The target is a stress-response A/B barrel domain-containing protein from leotiomyceta: MTIVHMVMFKFRPEVSQEHKDTFVRELRKLKNLDCVKGQRLVVGGASLTDPIERSKGFEFALLSLHENLGELEKYQASKEHHWVTSNYMFPFKEDLMRYDFEVSPEDEWMWNFPTVAAKGVNGENGITHCSE

The starting antibody Fv, its residues prefixed H: (heavy) or L: (light) and numbered sequentially along each chain, is: VH: QVQLQQSGPRLVRPSQTLSLTCAISGDSVSSSSSDWSWIRQSPSRGLEWLGRTGDTLLIPNEYAVSVKSRITVNPDTSRNQFTLQLNSVTPEDTALYYCARRNIGEEIRLFDYWGQGTLVTVSS VL: QSALTQPASVSGSPGQSITISCTGTSSDVGGLLVMTWYQQHPDKAPKVLLYYVDKRFSGVSSRFSGSKSGNTASLTISGLQAEDQADYHCSSHLLPPKTVFGGGTKLTVL

Predicted structure:
């Protein structure tokens, strides 16, 4: 069953906006890992919540899809994920909220996307094999 | 036991390319928890980080601004090593050159293993 | 680009405490969260002392401690000993993910 992976990020006040923008840019590239279902990984920017205090200081959110729990585990263990999170996130975070859930069988049809067409000549361009 | 063994010439003429090699044992140049850097040391500038390896399309090389136009750092997975090439050298590039492993754990970012150092002199 | 500024030298007598500063620019304040300190004896490569400002690396004496305030990180050595005579370097991570070192501080034990 498809796994939905959700993470919200809150950074320490000393962290610059340039740092956060760089983190988001690098994090978005992880959609190209083959352990991400259909390249479905999005990172949202500033919260649109009103009143903003309901966001509790969390500034960014990630949502990604994985074919199963094993693929989510490969994503989290990948060197690309480790490189991004270790360089830009873990030393600088104030808080992190993570929520992962399995899609119910009756809703699975909503998560079966067509393969995102590569724009390269030979297809598969930009896809990186996840390794542990 | 991780060990870094450096090799390369100690005398290079101005305008030529400085090339050094760092051979790795006890770890892999493609390790997911490390990247690999060249760092030089001179009396006038102290320790100066020059650049680090990339790995995949998603993990690019990175270079210090001061040398970015002249430097290349490349991994060699088949020989488990990485190299430095610094083009168009001048006497200001005379320094003690180190290769080093940067540990990149979730809670760690530091250079924990260093090569023995190679004193490179740029002179006619 | 930013540089980390250290005093060129400091000195102290055995048994005293000394402090070595490492100061960034105001734009480097976030980088100070990842400050690392290295000790380097003559003719040797640097060795890690502290990371993340105040965490001691494995096997490092509790005589070494770290702190930060504003854009300045500090290394404190208490109970100064002769073997502490060395060069001390601070290092940080800057954007893009580049490493920068301070100029180094020579500690003399009198």
């Amino acid at each position: 069953m498809t796994i939905v992976h959700m993470v919200m990020f809150k950074f320490r006040p000393e962290v610059s906006q340039e740092h956060k923008d760089t983190f988001v840019r690098e994090l978005r590239k992880l959609k190209n890992l083959d352990c991400v279902k259909g390249q479905r990984l999005v990172v949202g920017g500033a919260s649109l919540t009103d009143p903003i205090e309901r966001s509790k200081g969390f500034e960014f959110a990630l949502l990604s899809l994985h074919e199963n729990l094993g693929e989510l585990e490969k994503y989290q263990a990948s060197k690309e994920h480790h490189w991004v999170t270790s360089n830009y996130m873990f030393p600088f975070k104030e808080d992190l909220m993570r929520y992962d859930f399995e899609v119910s069988p009756e809703d699975e049809w909503m998560w079966n996307f067509p393969t995102v067409a590569a724009k390269g000549v030979n297809g598969e361009n930009g896809i990186t094999h996840c390794s542990e | 036991q991780v060990q870094l063994q450096q090799s390369g010439p100690r005398l290079v003429r101005p305008s030529q390319t400085l090339s050094l090699t760092c051979a790795i044992s006890g770890d892999s140049v493609s390790s997911s928890s490390s990247d690999w850097s060249w760092i030089r040391q001179s009396p006038s500038r102290g320790l100066e980080w020059l650049g680090r390896t990339g790995d995949t399309l998603l993990i690019p090389n990175e270079y210090a601004v001061s040398v970015k136009s002249r430097i290349t750092v490349n991994p060699d997975t088949s020989r488990n090593q990485f190299t430095l090439q610094l083009n168009s050298v001048t006497p200001e590039d005379t320094a003690l050159y180190y290769c080093a492993r940067r540990n990149i754990g979730e809670e760690i970012r530091l250079f924990d293993y260093w090569g023995q150092g190679t004193l490179v002199t740029v002179s006619s | 680009q930013s540089a980390l500024t250290q005093p060129a030298s400091v000195s102290g007598s055995p048994g005293q405490s000394i402090t070595i500063s490492c100061t960034g620019t105001s734009s480097d304040v976030g980088g100070l969260l990842v400050m690392t300190w290295y000790q380097q004896h003559p003719d040797k490569a640097p060795k890690v002392l502290l990371y993340y400002v105040d965490k001691r690396f494995s096997g490092v004496s509790s005589r070494f401690s770290g702190s930060k305030s504003g854009n300045t990180a500090s290394l404190t050595i208490s109970g100064l000993q002769a073997e502490d005579q060395a060069d001390y370097h601070c290092s940080s991570h800057l954007l893009p993910p580049k490493t920068v070192f301070g100029g180094g501080t020579k500690l003399t034990v009198l």

Every structure and effect on binding here is a model's prediction, presumably reasonable but not measured.

H:Leu58, in CDR-H2, rests against the target's Lys29, Leu33 and Glu80. Does H:L58H weaken or strengthen the predicted association? It weakens it greatly, so the starting design remains the template, the best design so far. No reliable pose emerges, but a polar ring probably suits target Leu33 less well than leucine does.

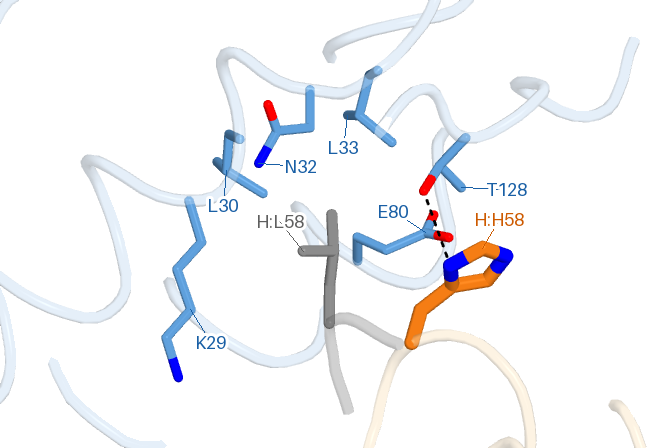
H:L58H, with the old side chain gray, the new one orange and target residues, including Lys29, Leu33 and Glu80, blue. These views use one predicted model apiece and draw its polar contacts as dashes; only those that persist from model to model count as bonds in the text.

L:Leu95, in CDR-L3, lies against target Glu18, His19 and Tyr88. Does L:L95Y cost any predicted binding? Yes, binding drops. The model cannot place this mutant with confidence; tyrosine may be too bulky here.

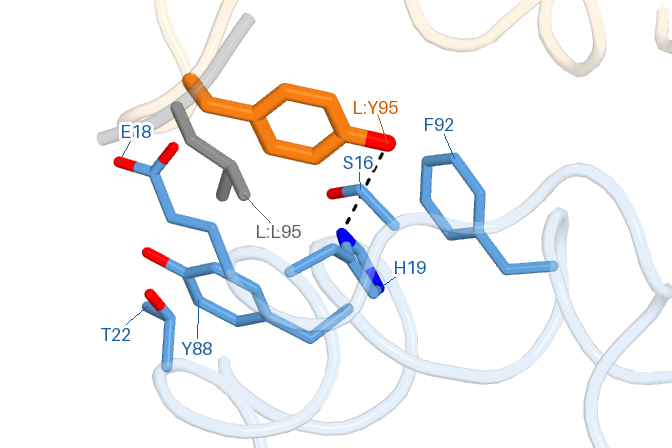
L:L95Y near target Glu18, His19 and Tyr88.

L:Gly30, in CDR-L1, only grazes target Glu14 and Phe92. True or false: L:G30S is predicted to outperform the template. True, and the mutation is carried forward. Serine sits against Phe92, plausibly filling space that glycine leaves empty. Elsewhere, H:Ile104 gains contact with target Ser86, while L:Pro97 leaves target Trp83.

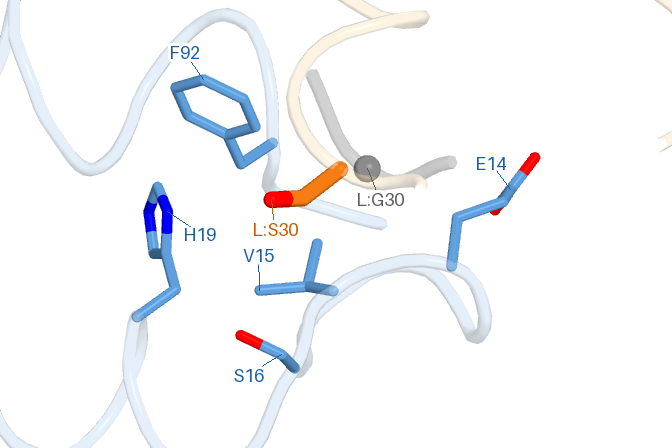
L:G30S near target Glu14, Ser16 and Phe92.

H:Glu106 contacts target Phe90, L:Val34 covers target Pro91 and Phe92, and L:Leu95 meets target Glu18, His19 and Tyr88. Does combining H:E106Q, L:V34S and L:L95R favour binding or disfavour it? The model disfavours it. H:Gln106 lets go of Phe90, which H:Glu107 takes up, L:Ser34 keeps only Pro91, and L:Arg95 trades its packing for a hydrogen bond to target Ser16. Lost nonpolar contact is a likely cause, though no one mutation can be blamed.

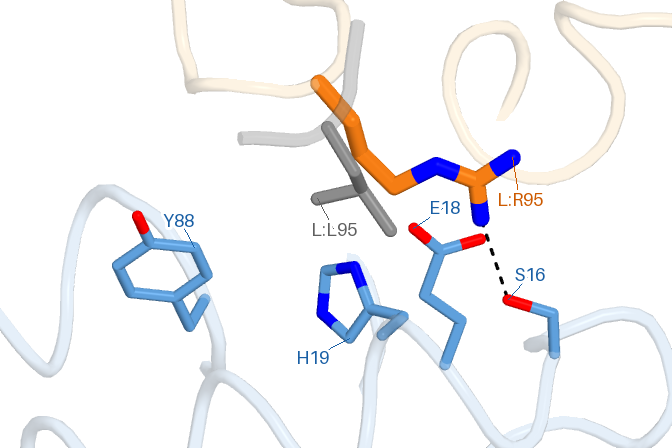
L:L95R near target Ser16, Glu18, His19 and Tyr88.

The backbones of H:Ser30 and H:Ile104 hydrogen-bond to target Lys79 and His82 respectively, and the isoleucine also touches target Ser86; L:Asp28 has no lasting partner. Do H:S30T, H:I104L and L:D28N leave predicted binding unchanged? No, it goes down. Both hydrogen bonds disappear and H:Leu104 merely skims Ser86, losses that may outweigh a new bond from L:Tyr52 to the backbone of target Pro91.

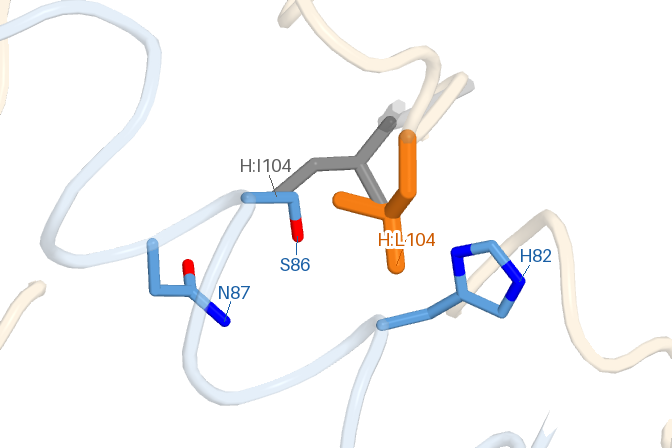
H:I104L near target His82, Ser86 and Asn87.

H:Ile59 nestles among target Lys79, Glu80 and Trp83, L:Tyr52 leans on target Pro91, and L:Leu95 on target Glu18, His19 and Tyr88. Do H:I59Y, L:Y52E and L:L95V weaken or strengthen the modelled association? They weaken it sharply. Without a dependable pose, contacts cannot say why, though crowding at H:59 and a charge beside Pro91 are both plausible.

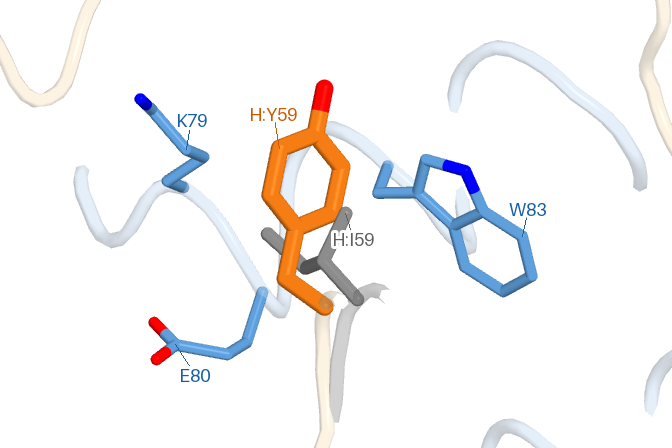
H:I59Y near target Lys79, Glu80 and Trp83.

H:Asp55 forms a salt bridge with target Lys79, L:His93 touches target Phe92, and L:Leu95 still meets target Glu18, His19 and Tyr88. Do H:D55Y, L:H93M and L:L95T cost anything? No, predicted binding roughly holds, and the template stays as it is. The salt bridge goes and L:Thr95 only brushes Glu18, but L:Met93 keeps Phe92. H:Tyr55 and L:Pro97 both gain contact with target Trp83, which perhaps compensates.

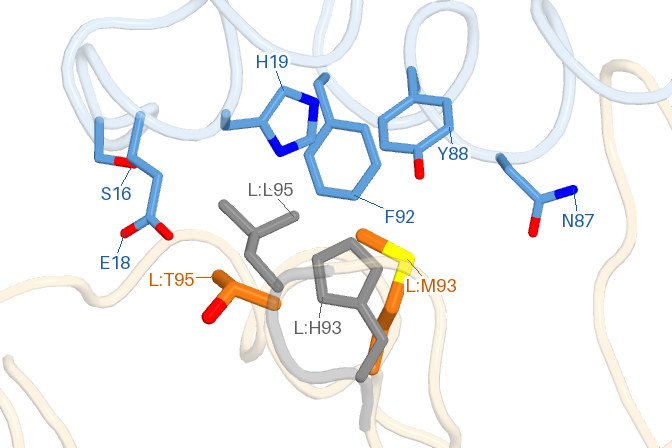
L:L95T and L:H93M near target Glu18, Tyr88 and Phe92.

H:Thr56 hydrogen-bonds to target Glu80 and touches target Thr128, H:Leu58 contacts target Lys29, Leu33 and Glu80, and H:Ile104 engages target His82 and Ser86. True or false: a mutant with H:T56I, H:L58W and H:I104E would beat the template. False, it is predicted to bind far worse. Its pose is uncertain, but isoleucine lacks the hydroxyl for Glu80, and tryptophan may overfill the leucine's site.

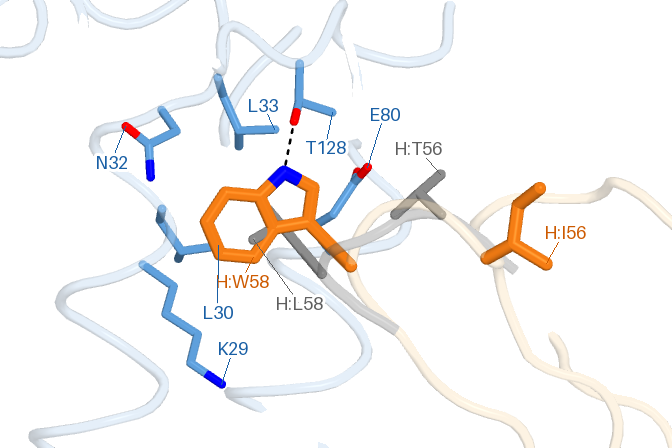
H:L58W and H:T56I near target Lys29, Leu33, Glu80 and Thr128.

H:Ser33 hardly reaches target His82, H:Arg102 hydrogen-bonds to target Asn87, and L:Val34 covers target Pro91 and Phe92. Do H:S33I, H:R102L and L:V34T favour or disfavour predicted binding? They favour it, and all three join the template. H:Ile33 now presses on His82, H:Leu102 grazes target Trp83, and L:Thr34 retains Phe92. H:Asp35 also gains a salt bridge with target Lys79. That bridge and the new packing may outweigh the contacts lost, but the credit cannot be divided among the mutations.

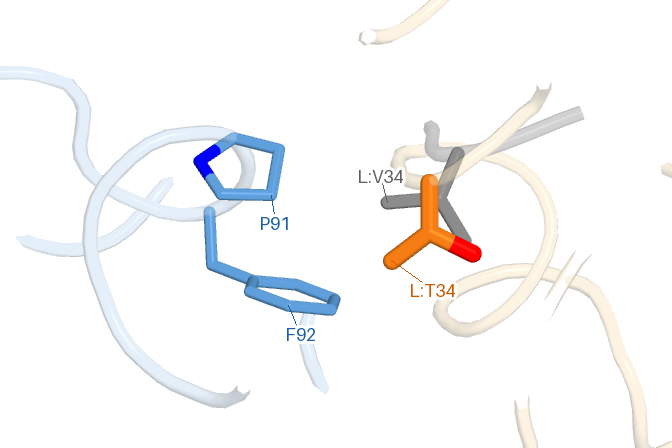
L:V34T near target Pro91 and Phe92.

H:Ser32 bonds to the backbone of target Ala77 and touches target Lys79, H:Glu107 contacts target Phe90, and L:Leu33 spans target Arg12, Glu14, Pro91 and Phe92. Do H:S32W, H:E107F and L:L33E leave computed binding unchanged? No, it falls steeply. The model settles on no clear pose. One suspect is the new carboxylate at L:33, facing acidic Glu14 and two nonpolar rings.

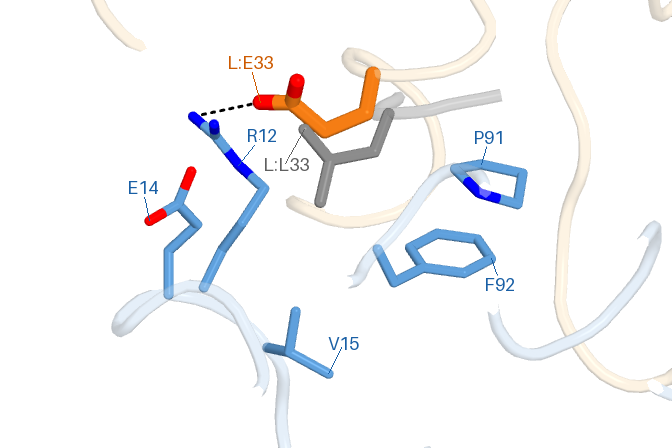
L:L33E near target Arg12, Glu14, Pro91 and Phe92.

L:Val29, in CDR-L1, makes only glancing contact with target Glu14. Does L:V29S weaken or strengthen the predicted association? It does neither, and the template keeps valine. Serine finds no consistent partner, suggesting that this edge position contributes little.

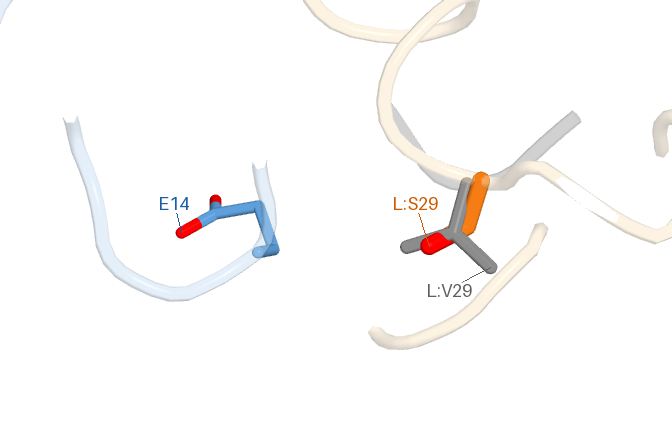
L:V29S near target Glu14.

H:Ser32 engages target Ala77 and Lys79, H:Ile59 sits among target Lys79, Glu80 and Trp83, and L:Pro96 skims target Tyr88. Do H:S32D, H:I59L and L:P96S cost anything? No, predicted binding improves, and this mutant becomes the template. H:Asp32 lies against target Ser78 and Lys79 and hydrogen-bonds to target Ser131, while the other two positions keep their partners. L:Leu95 swaps its packing against Tyr88 for a backbone hydrogen bond. An acid near Lys79 plausibly helps, especially as positive H:Arg52 now lies close to that lysine, but its effect is not isolated.

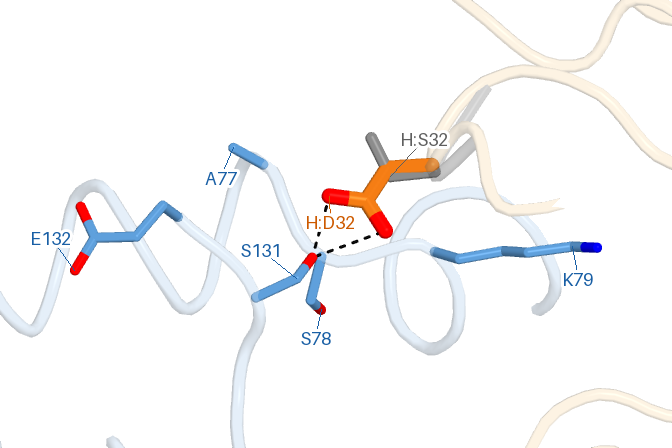
H:S32D near target Ser78, Lys79 and Ser131.

H:Leu59 contacts target Lys79, Glu80 and Trp83, H:Leu102 also rests on Trp83, and L:Ser96 brushes target Tyr88. True or false: H:L59Y, H:L102V and L:S96G together would outperform the template. False, the mutant is expected to bind far more weakly. H:Tyr59 bonds to the Glu80 backbone and reaches target Val84 but leaves Lys79, as does H:Asp35. H:Val102 loses Trp83, and H:Ile33 loses target His82. A larger residue at H:59 and a shorter one at H:102 may unseat the heavy chain from this helix.

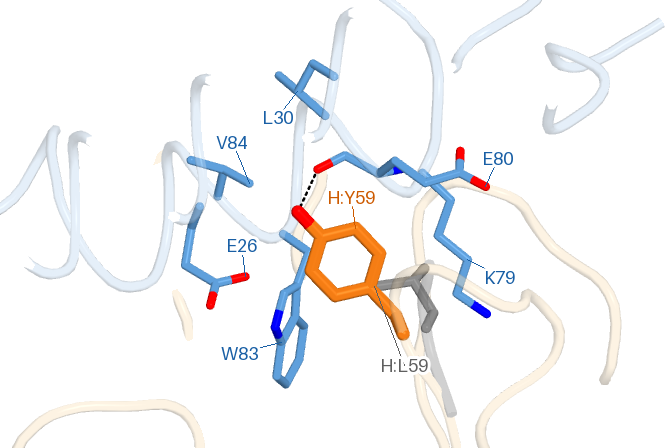
H:L59Y near target Lys79, Glu80, Trp83 and Val84.

H:Leu59 meets target Lys79, Glu80 and Trp83; H:Arg109 lies along target Ser86 and Asn87, hydrogen-bonding to the latter; and L:Leu33 spans target Arg12, Glu14, Pro91 and Phe92. Do H:L59I, H:R109S and L:L33N favour binding or disfavour it? They strongly disfavour it in the model. H:Ile59 keeps the same partners, and H:Ser109 still bonds to Asn87 but no longer packs against it. L:Asn33 loses Arg12 while bonding to Glu14 and the Pro91 backbone. New hydrogen bonds, including some from the CDR-H3 backbone to Ser86, apparently cannot replace the lost packing.

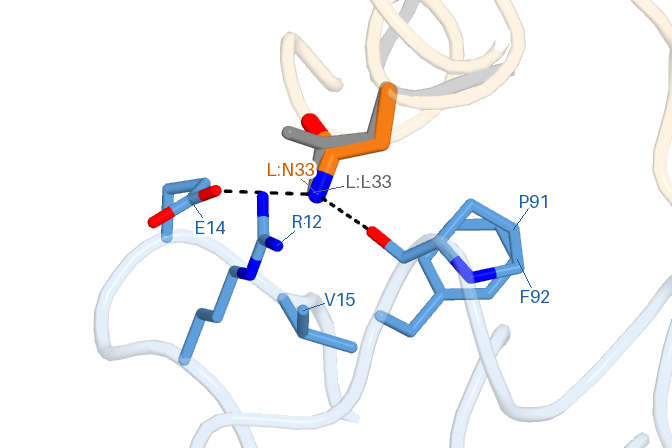
L:L33N near target Arg12, Glu14, Pro91 and Phe92.

H:Arg109 holds target Ser86 and Asn87, L:Leu95 touches target Glu18, His19 and Thr22 and bonds through its backbone to target Tyr88, and L:Ser96 grazes that tyrosine. Do H:R109Y, L:L95F and L:S96K leave predicted binding unchanged? No, it drops a long way. H:Tyr109 keeps both partners and adds target Trp83, but L:Phe95 loses its hold. L:Lys96 forms a salt bridge with target Glu26 yet approaches positive target Lys29. Poor fit at L:95 would agree with the tyrosine result there, and repulsion may add to it.

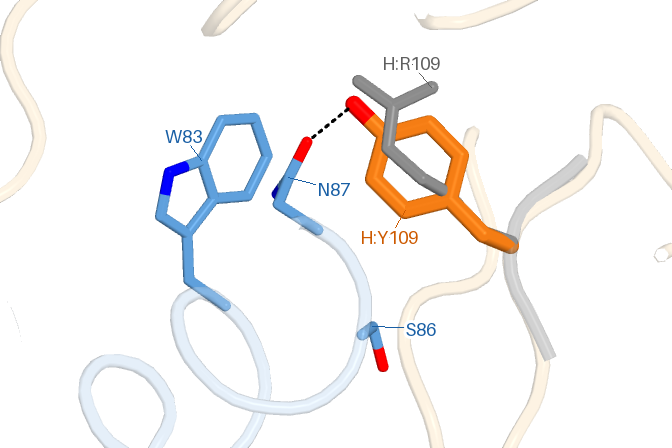
H:R109Y near target Trp83, Ser86 and Asn87.

The best design carries H:S32D, H:S33I, H:I59L, H:R102L, L:G30S, L:V34T and L:P96S. It has a confidently modelled interface and is predicted to bind far better than the start: VH: QVQLQQSGPRLVRPSQTLSLTCAISGDSVSSDISDWSWIRQSPSRGLEWLGRTGDTLLLPNEYAVSVKSRITVNPDTSRNQFTLQLNSVTPEDTALYYCARLNIGEEIRLFDYWGQGTLVTVSS VL: QSALTQPASVSGSPGQSITISCTGTSSDVSGLLTMTWYQQHPDKAPKVLLYYVDKRFSGVSSRFSGSKSGNTASLTISGLQAEDQADYHCSSHLLSPKTVFGGGTKLTVL

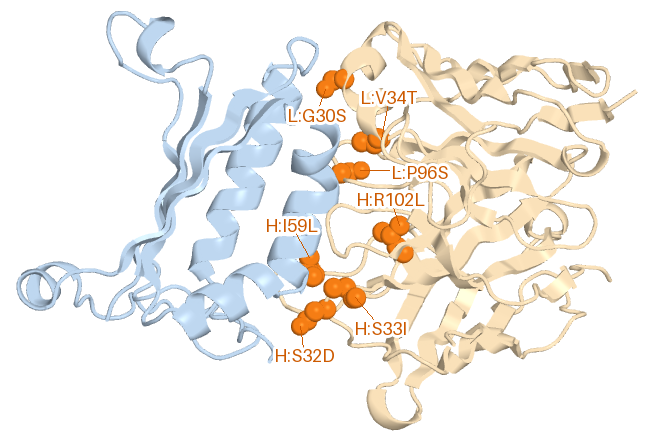
The final complex, with the target pale blue, the binder pale orange and side chains that differ from the start as orange spheres.

The predictions favour a heavy chain that grips the target helix from Lys79 to Asn87. Acids at H:32, H:35 and H:55 surround Lys79, although the last appears replaceable. Leucine or isoleucine at H:33, H:58, H:59, H:102 and H:104 supplies packing, while H:Thr56 and H:Arg109 hydrogen-bond to target Glu80 and Asn87.

On the light chain they favour leucine at L:33 against target Pro91 and Phe92, leucine at L:95 against target Glu18 and His19, and serine over glycine at L:30, the only gain traced to a single mutation. They disfavour histidine at H:58 and tyrosine at L:95. Less certainly, since the evidence comes from combined mutations, they also disfavour other large rings at those two sites, tyrosine at H:59, polar residues at L:33, and giving up close packing for extra hydrogen bonds.